# Fitting an antibody Fv to an Amphi-Trp domain

Let's begin on the surface that the binder covered: a few short strands and their neighbouring loops, where arginines stood among small polar side chains and a leucine. This patch belonged to our target, an Amphi-Trp domain-containing protein from Bacillales, and the binder was an antibody Fv.

The target sequence: MSFIYKVLVSDMELLAAALSEVNVTVAVKSGAGVVEPGGPIRAYTPNSVRIRGLSYNRELHEFRVTLEWKEQN

The starting design: VH: QVQLQQSGPRLVRPSQTLSLTCAISGDSITNTDNSWNWIRQSPSRGLEWLGYTHYFGKWYNDYAVSVKSRITVNPDTSRNQFTLQLNSVTPEDTALYYCARFPHDTNALYWGQGTLVTVSS VL: QSALTQPASVSGSPGQSITISCTGTSSIFEHSPHISWYQQHPDKAPKVLLYYVSKRASGVSSRFSGSKSGNTASLTISGLQAEDQADYHCSSATRDAFNVFGGGTKLTVL

Modelled complex:
């Protein structure tokens, strides 16, 4: 794990990330690795999130925003 | 049911701009669940994704590297349609051109009928 | 030169099962859920068969199934029928493009 990241779970968190256009990476929940190197959220439904033109199932994937050193203040 | 209807000239002279139109019925071009795509098919290169436009608060585009310097995909919300413009065409751009819907829920392409465009003198 | 490799042709007899492979070379492909398969009859537009590796599109027969292991995705057609004679294309994403296609496979039903 790099320093830290926040996992986006709720619709409120996804909406906030979409509106702020923060970079979101996608990883498989089983820990196999990152499948989407990153981009802003462009749409979401109860079941999936669209990043870089591609839709990722919310049940199988983890949506991450990297936190920086300053977050620890 | 969402349907796509293509139109545009089928013969274009070298160095000119290829322009095709895709009209959408059964859904709005501003539906954030869809991206609106152009693909072409030729015997030598097979299927080739060219680019898309997508609405999410504003319009976003992405284009294939091979055509990025020459391509524009433009939405027209008033007519519920989108266009392909490919500049400076050569005979190598002769192909069957498709528009396609890429919906959020299937992450797969749903194709229009196709338009054969020939680039020759 | 496609980023996804398919055999140029496969053949089978009615009632048999056949498998068409689609092989990528990147770690993005290996872990990607973005594998789709399209059927294309002569002079027709491609039609989606499968998406998300193995999910059948609406109205697609259960004779069509999909899987992926490592860097190879597979389309299997069981109970082969004459109308299955067509071209089959796989599709996936790359780091640089959200959608690329395999070279296509011509299926002949003998």
């Amino acid at each position: 794990m790099s320093f830290i990241y926040k996992v986006l779970v709720s619709d409120m968190e996804l909406l906030a990330a979409a509106l702020s256009e923060v970079n979101v990476t996608v990883a498989v929940k089983s820990g196999a690795g990152v499948v989407e190197p990153g981009g802003p959220i462009r749409a979401y439904t109860p079941n999936s999130v669209r990043i870089r033109g591609l839709s990722y199932n919310r049940e199988l994937h983890e949506f991450r925003v990297t936190l920086e050193w300053k977050e620890q203040n | 049911q969402v349907q796509l209807q293509q139109s545009g000239p089928r013969l274009v002279r070298p160095s000119q701009t290829l322009s095709l139109t895709c009209a959408i019925s059964g859904d709005s071009i501003t539906n954030t669940d869809n991206s609106w795509n152009w693909i072409r098919q030729s015997p030598s290169r097979g299927l080739e994704w060219l680019g898309y436009t997508h609405y999410f608060g504003k319009w976003y585009n992405d284009y294939a590297v091979s055509v990025k310097s020459r391509i524009t995909v433009n939405p027209d919300t008033s007519r519920n349609q989108f266009t392909l413009q490919l500049n400076s065409v050569t005979p190598e751009d002769t192909a069957l051109y498709y528009c396609a819907r890429f919906p959020h829920d299937t992450n797969a392409l749903y194709w229009g009928q196709g338009t054969l465009v020939t680039v020759s003198s | 030169q496609s980023a996804l490799t398919q055999p140029a042709s496969v053949s089978g007899s009615p009632g048999q099962s056949i498998t068409i492979s689609c092989t990528g070379t990147s770690s993005i492909f290996e872990h990607s859920p973005h594998i789709s398969w399209y059927q294309q009859h002569p002079d027709k537009a491609p039609k989606v068969l499968l998406y998300y590796v193995s999910k059948r599109a609406s109205g697609v027969s259960s004779r069509f199934s999909g899987s992926k292991s490592g860097n190879t995705a597979s389309l299997t057609i069981s109970g082969l029928q004459a109308e299955d004679q067509a071209d089959y294309h796989c599709s996936s994403a790359t780091r640089d493009a959200f959608n690329v296609f395999g070279g296509g496979t011509k299926l002949t039903v003998l």

Every structure and outcome I describe was predicted by a model, and none was checked at the bench. A script chose the changes and built each mutant on the best design so far, which I'll call the template. Binder residues carry the label VH or VL, and all others belong to the target. Numbering runs sequentially along each chain rather than following an antibody scheme.

## Arg42 and the stretch from Arg52 to Ser55

Here's my read on VH Tyr60Glu: probably a large loss in predicted affinity. The tyrosine, in CDR-H2, had rested against Arg42. You might expect a glutamate to pair with that arginine, but the mutant could not be placed reliably on the target. I infer that a broad ring suited the flat end of the arginine better than an opposite charge did. The starting design remained the template.

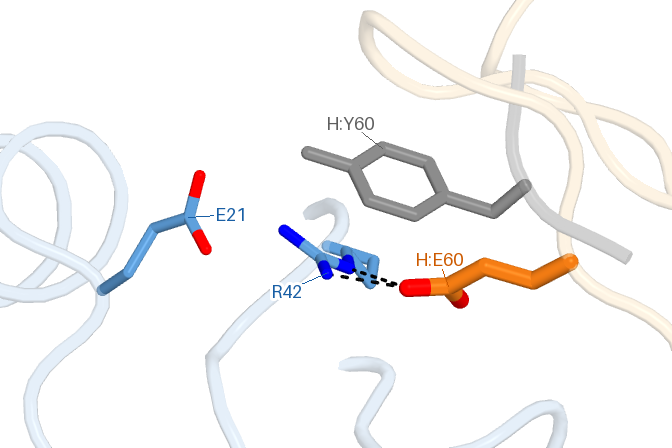
VH Tyr60Glu is shown with the old side chain in gray, the new one in orange, and target Glu21 and Arg42 in blue. Dashes in these pictures mark polar contacts in a single prediction; some don't hold up in repeat predictions, and the text doesn't count them.

VH His54Asp together with VL Phe98Gly left the modelled hold on the target looser than the template's. The histidine had leaned on Arg42, while the phenylalanine, in CDR-L3, had covered Gly53 and Leu54. The new binding arrangement was uncertain. Removing both rings plausibly cost contact surface, but I can't divide the blame, and neither change was kept.

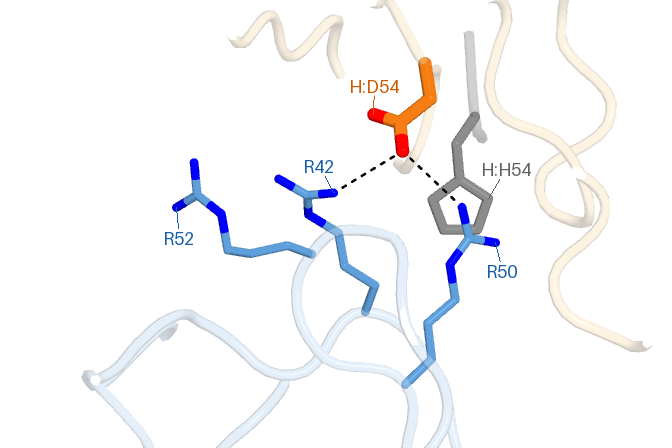
VH His54Asp appears with target Arg42, Arg50 and Arg52.

For VH Asn107Gln, the affinity prediction showed no real departure from the template. This CDR-H3 asparagine had touched Ser55 and hydrogen-bonded to its backbone. The longer glutamine did the same, and also reached Leu54 and the Ser55 side chain. Elsewhere, VL His34 gained a bond to Ser55, but VH His104 lost its backbone bond there and VH His54 came off Arg42. Gains and losses may have cancelled, and the asparagine stayed.

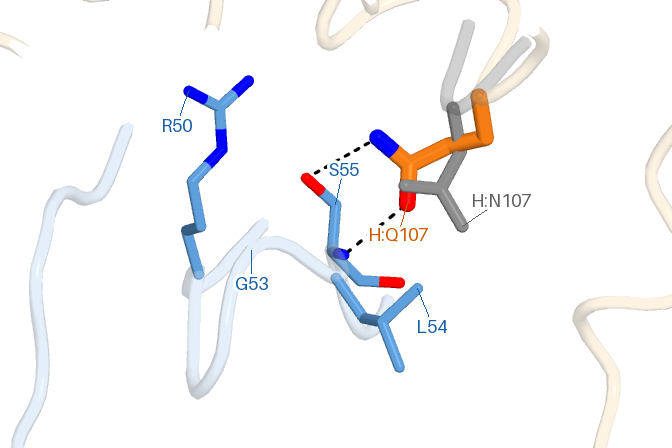
VH Asn107Gln is seen beside target Arg50, Gly53, Leu54 and Ser55.

All told, the mutant with VL Thr94Glu and VL Phe98Gly was predicted to bind far more weakly. The threonine's backbone had bonded to Arg52, next to the phenylalanine's seat on Gly53 and Leu54. No trustworthy structure emerged, and the pair was dropped. Both mutants lacking that phenylalanine did poorly, which was suggestive, although each carried another change.

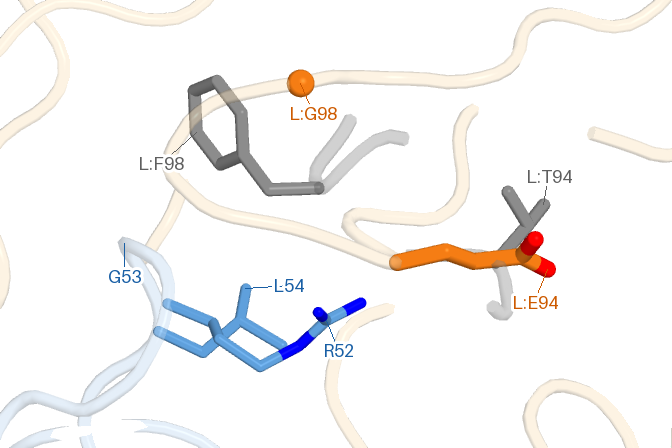
VL Thr94Glu and VL Phe98Gly are drawn with target Arg52, Gly53 and Leu54.

With VH Tyr60Arg, the complex was expected to form much less readily. The ring against Arg42 gave way to a positive charge, and the model settled on no dependable placement. Repulsion may have contributed, but since glutamate had also fared badly here, the missing ring was the simpler explanation. The template kept its tyrosine.

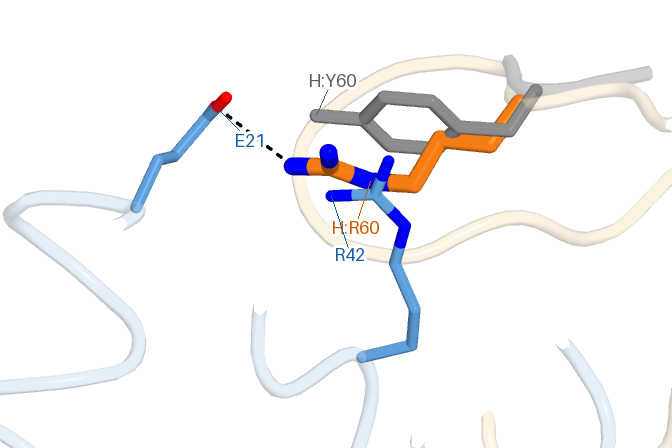
VH Tyr60Arg is shown near target Glu21 and Arg42.

My read on VL Thr94Gln was a probable loss in computed affinity. The threonine had bonded to Arg52 through its backbone, which glutamine could in principle do too, and the mutant's geometry was unresolved, so the contacts did not explain this. Perhaps the short, branched side chain shaped CDR-L3 in a way that neither glutamine nor glutamate could. The change was discarded.

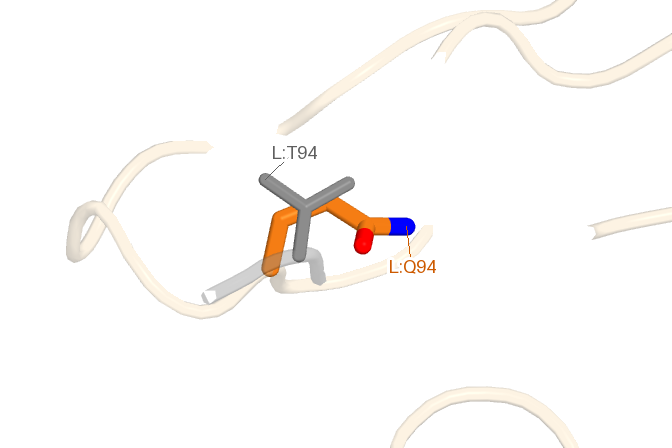
VL Thr94Gln appears with no target residue near enough to be drawn.

## Around Arg50

VH Pro103Asp loosened the predicted grip relative to the template. This CDR-H3 proline had only grazed Arg50, and although aspartate offered a complementary charge, no convincing complex resulted. Proline restricts the backbone, so I suspect it had helped hold the loop in shape. It stayed in the template.

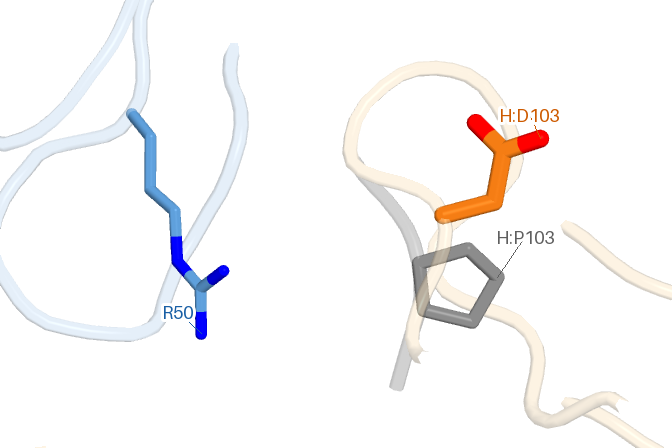
VH Pro103Asp is drawn beside target Arg50.

For VH Phe102Glu, the computed affinity showed a large improvement over the template. The phenylalanine had made only glancing contact with Arg50 and Gly53, whereas the glutamate formed a salt bridge with Arg50. The neighbours adjusted too: VH Ser35 bonded to Arg50, VH Asp105 bonded to Thr45, and VH Asp33 traded its backbone bond to Arg50 for contact with Thr45. VH His104 gave up its packing on Ser48 and its side-chain bond to Ser55.

The likely lesson was that an underused ring had occupied just the spot from which an acid could reach the arginine. Placement seemed to matter, since an acid one position along had hurt. This mutant became the template.

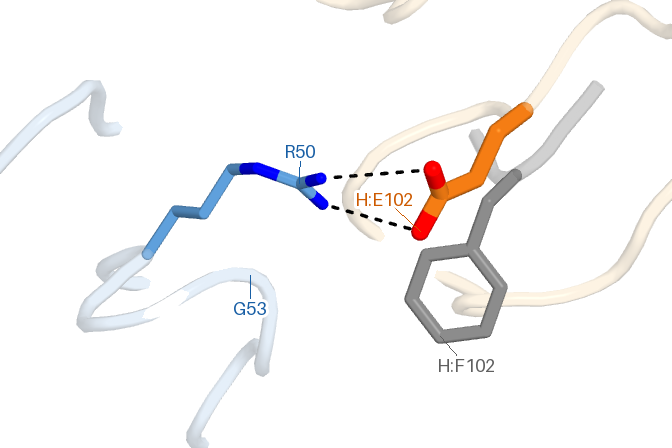
VH Phe102Glu is shown with target Arg50 and Gly53.

## From Arg42 to Ser48

Taken together, VH Asp105Asn and VL Ile28Leu gave a mutant predicted to bind far more weakly. The aspartate had nestled against Thr45 and Asn47, hydrogen-bonding to both and to Ser48. Asparagine kept no lasting contact, although VH His104 picked up a bond to Arg50. At VL position 28, neither side chain steadily touched the target. I therefore suspect the lost carboxylate, a strong hydrogen-bond acceptor, though the pairing prevented proof. Both changes were rejected.

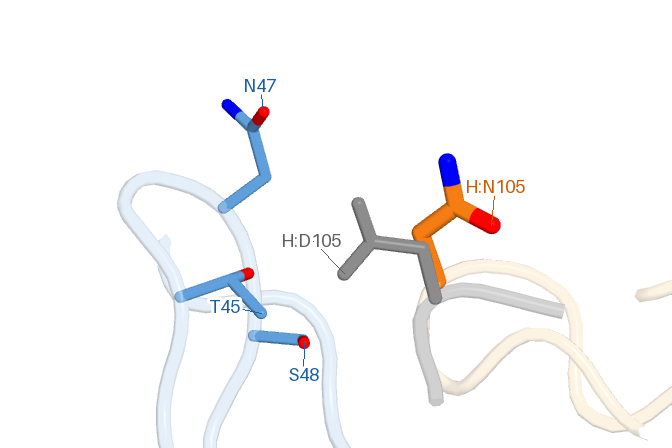
VH Asp105Asn appears with target Thr45, Asn47 and Ser48.

When VH Tyr60Arg was made on this newer template, the complex was predicted to form less readily. Like the tyrosine, the arginine lay against Arg42, but that brought like charges together. It formed a salt bridge with Glu21, while VH Lys58 lost its own bridge to that residue. Bonds from VH His54 to the Arg42 backbone and from VH Ser35 to Arg50 also disappeared. The new bridge apparently just replaced an existing one, at a cost, and the tyrosine was retained.

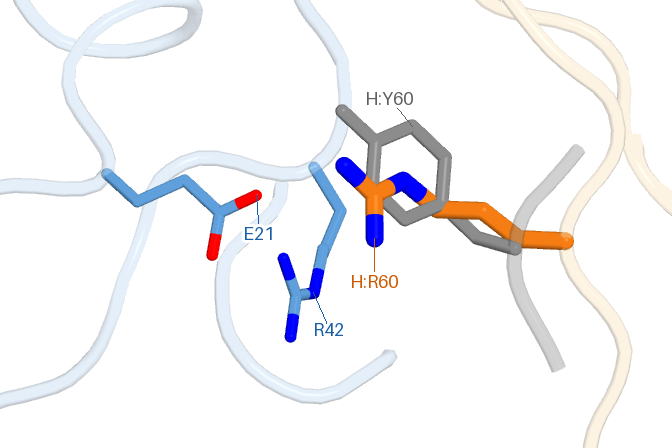
VH Tyr60Arg is drawn alongside target Glu21 and Arg42.

## From Arg50 to Ser55

My read on VH Tyr52Leu was that it probably made no real difference to predicted affinity. In this template, the CDR-H2 tyrosine merely brushed Arg50 and Gly53. Leucine brushed only Arg50, and VL His34 gained contact with Ser55. A ring so lightly engaged seemed replaceable, but the template stood.

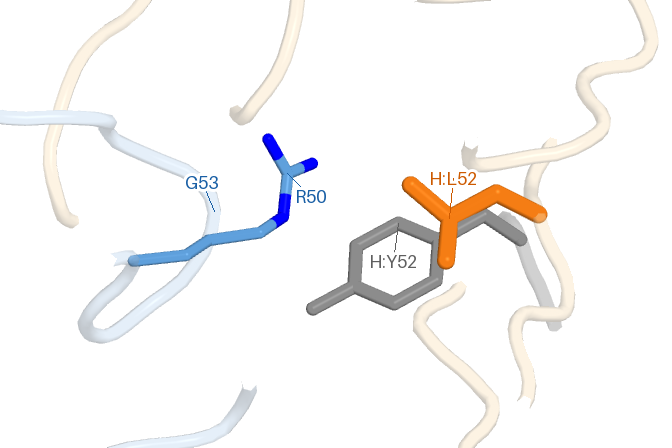
VH Tyr52Leu is seen with target Arg50 and Gly53.

VH Asn107Gln combined with VL Ala97Gly left the modelled hold tighter than the template's. Glutamine preserved the asparagine's bonds to the backbones of Gly53 and Ser55, and still touched Ser55, though not Leu54. The alanine had made no stable contact, and glycine just reached Gly53. Meanwhile VL Arg95 gained a backbone-to-backbone bond with Gly53, and VH His104 met Ala43 and bonded to Arg50. Bonds from VH Ser35 to Arg50 and VL Tyr52 to Ser55 were lost, as was contact between VL His34 and Tyr56.

Glycine may have let CDR-L3 settle closer. However, it was never tried alone, and glutamine's neutral result came from an earlier template, so the credit belonged to the pair. Both were carried forward.

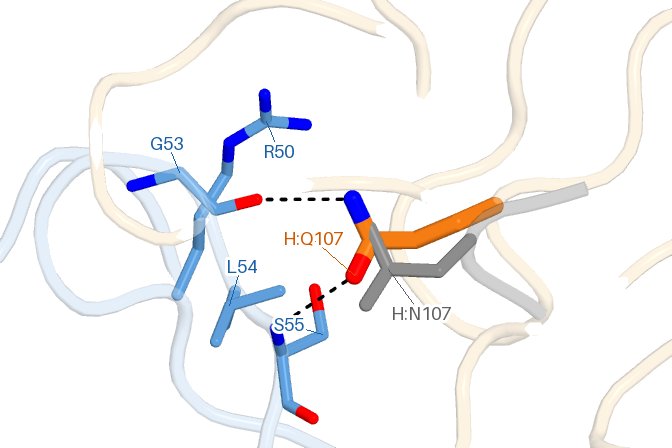
VH Asn107Gln is shown among target Arg50, Gly53, Leu54 and Ser55.

For VH Asp105Leu with VL Arg95Gln, the affinity prediction was a steep decline from the template. Leucine could not reproduce the aspartate's bonds to Thr45, Asn47 and Ser48, and only skimmed Asn47. The arginine had formed a salt bridge with Glu36, lain against Pro37 and Leu54, and bonded through its backbone to Arg52 and Gly53. Glutamine removed a like charge near Arg52 but kept only a faint touch there. Either set of losses could have been decisive, and neither change survived.

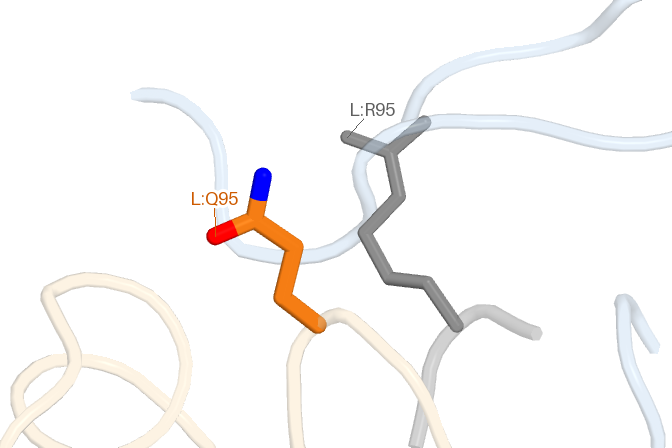
VL Arg95Gln is shown with the old binder superimposed on the new pose and no target residue close enough to draw.

On balance, the mutant with VH His104Phe and VL His34Tyr was predicted to bind about as well as the template. Phenylalanine kept the histidine's packing on Ala43 and Arg50 and its backbone bond to Ser55, losing the hydrogen bond to Arg50. In CDR-L1, tyrosine touched Leu54 and bonded to the Ser55 backbone just as histidine had. Other rings could apparently do these jobs, but the template was left alone.

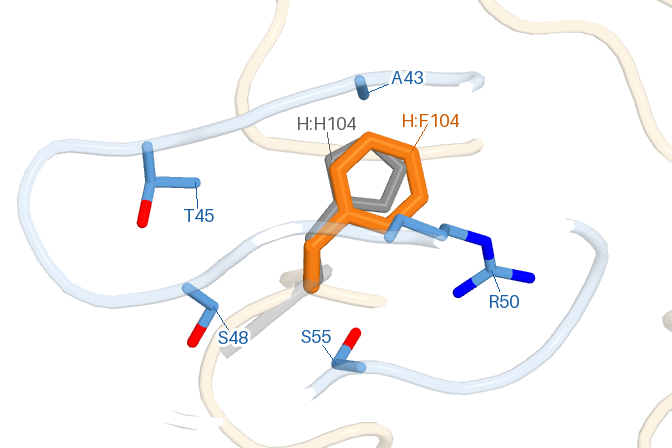
VH His104Phe appears with target Ala43, Thr45, Ser48, Arg50 and Ser55.

With VH Gln107Leu and VL His34Leu, the complex was expected to form less readily. Both original side chains had bonded to the Ser55 backbone, and the glutamine also to that of Gly53. VH Leu107 rested on Arg50 and Ser55, and VL Leu34 on Leu54 and Ser55, but those bonds were gone. VH Phe56 also stopped packing against Arg42, and VH Asp105 against Asn47. Greasy contact seemed a poor substitute for satisfying the target's polar backbone, and the pair was set aside.

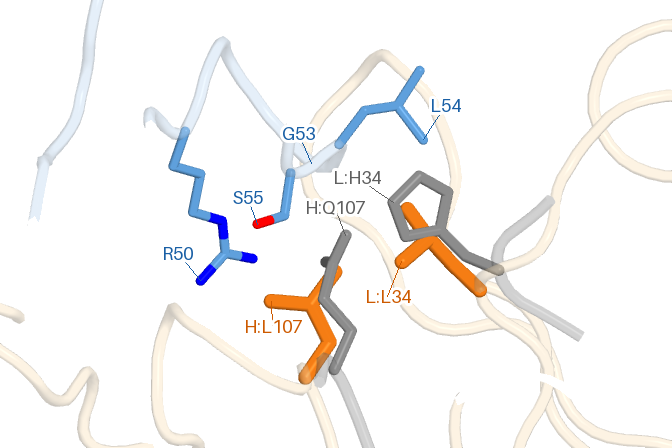
VH Gln107Leu and VL His34Leu are drawn with target Arg50, Gly53, Leu54 and Ser55.

## The whole interface

The best design carried VH Phe102Glu, VH Asn107Gln and VL Ala97Gly. It was predicted to bind far better than the start, and its interface was modelled with confidence.

Its sequence: VH: QVQLQQSGPRLVRPSQTLSLTCAISGDSITNTDNSWNWIRQSPSRGLEWLGYTHYFGKWYNDYAVSVKSRITVNPDTSRNQFTLQLNSVTPEDTALYYCAREPHDTQALYWGQGTLVTVSS VL: QSALTQPASVSGSPGQSITISCTGTSSIFEHSPHISWYQQHPDKAPKVLLYYVSKRASGVSSRFSGSKSGNTASLTISGLQAEDQADYHCSSATRDGFNVFGGGTKLTVL

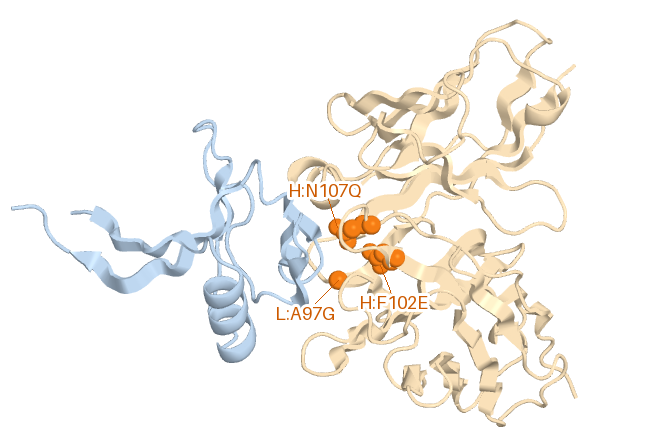
The whole final complex is shown with the target in pale blue, the binder in pale orange, and the side chains that differ from the start as orange spheres.

So what did this target want? Most clearly, the predictions favored a glutamate at VH position 102 to meet Arg50, and a tyrosine ring at VH position 60 against Arg42. On the softer evidence of paired changes, they favored VH Asp105 beside Thr45, Asn47 and Ser48, VL Arg95 reaching Glu36, and VL Gly97 together with VH Gln107. They also leaned toward hydrogen-bonding side chains at VH position 107 and VL position 34, and accepted either ring tried at VH position 104.

The predictions argued against putting either charge at VH position 60, replacing those polar contacts with leucine, or disturbing VH Pro103, VL Thr94 and probably VL Phe98. Despite the target's arginines, they rewarded an added acid only where it could form a salt bridge while giving up very little.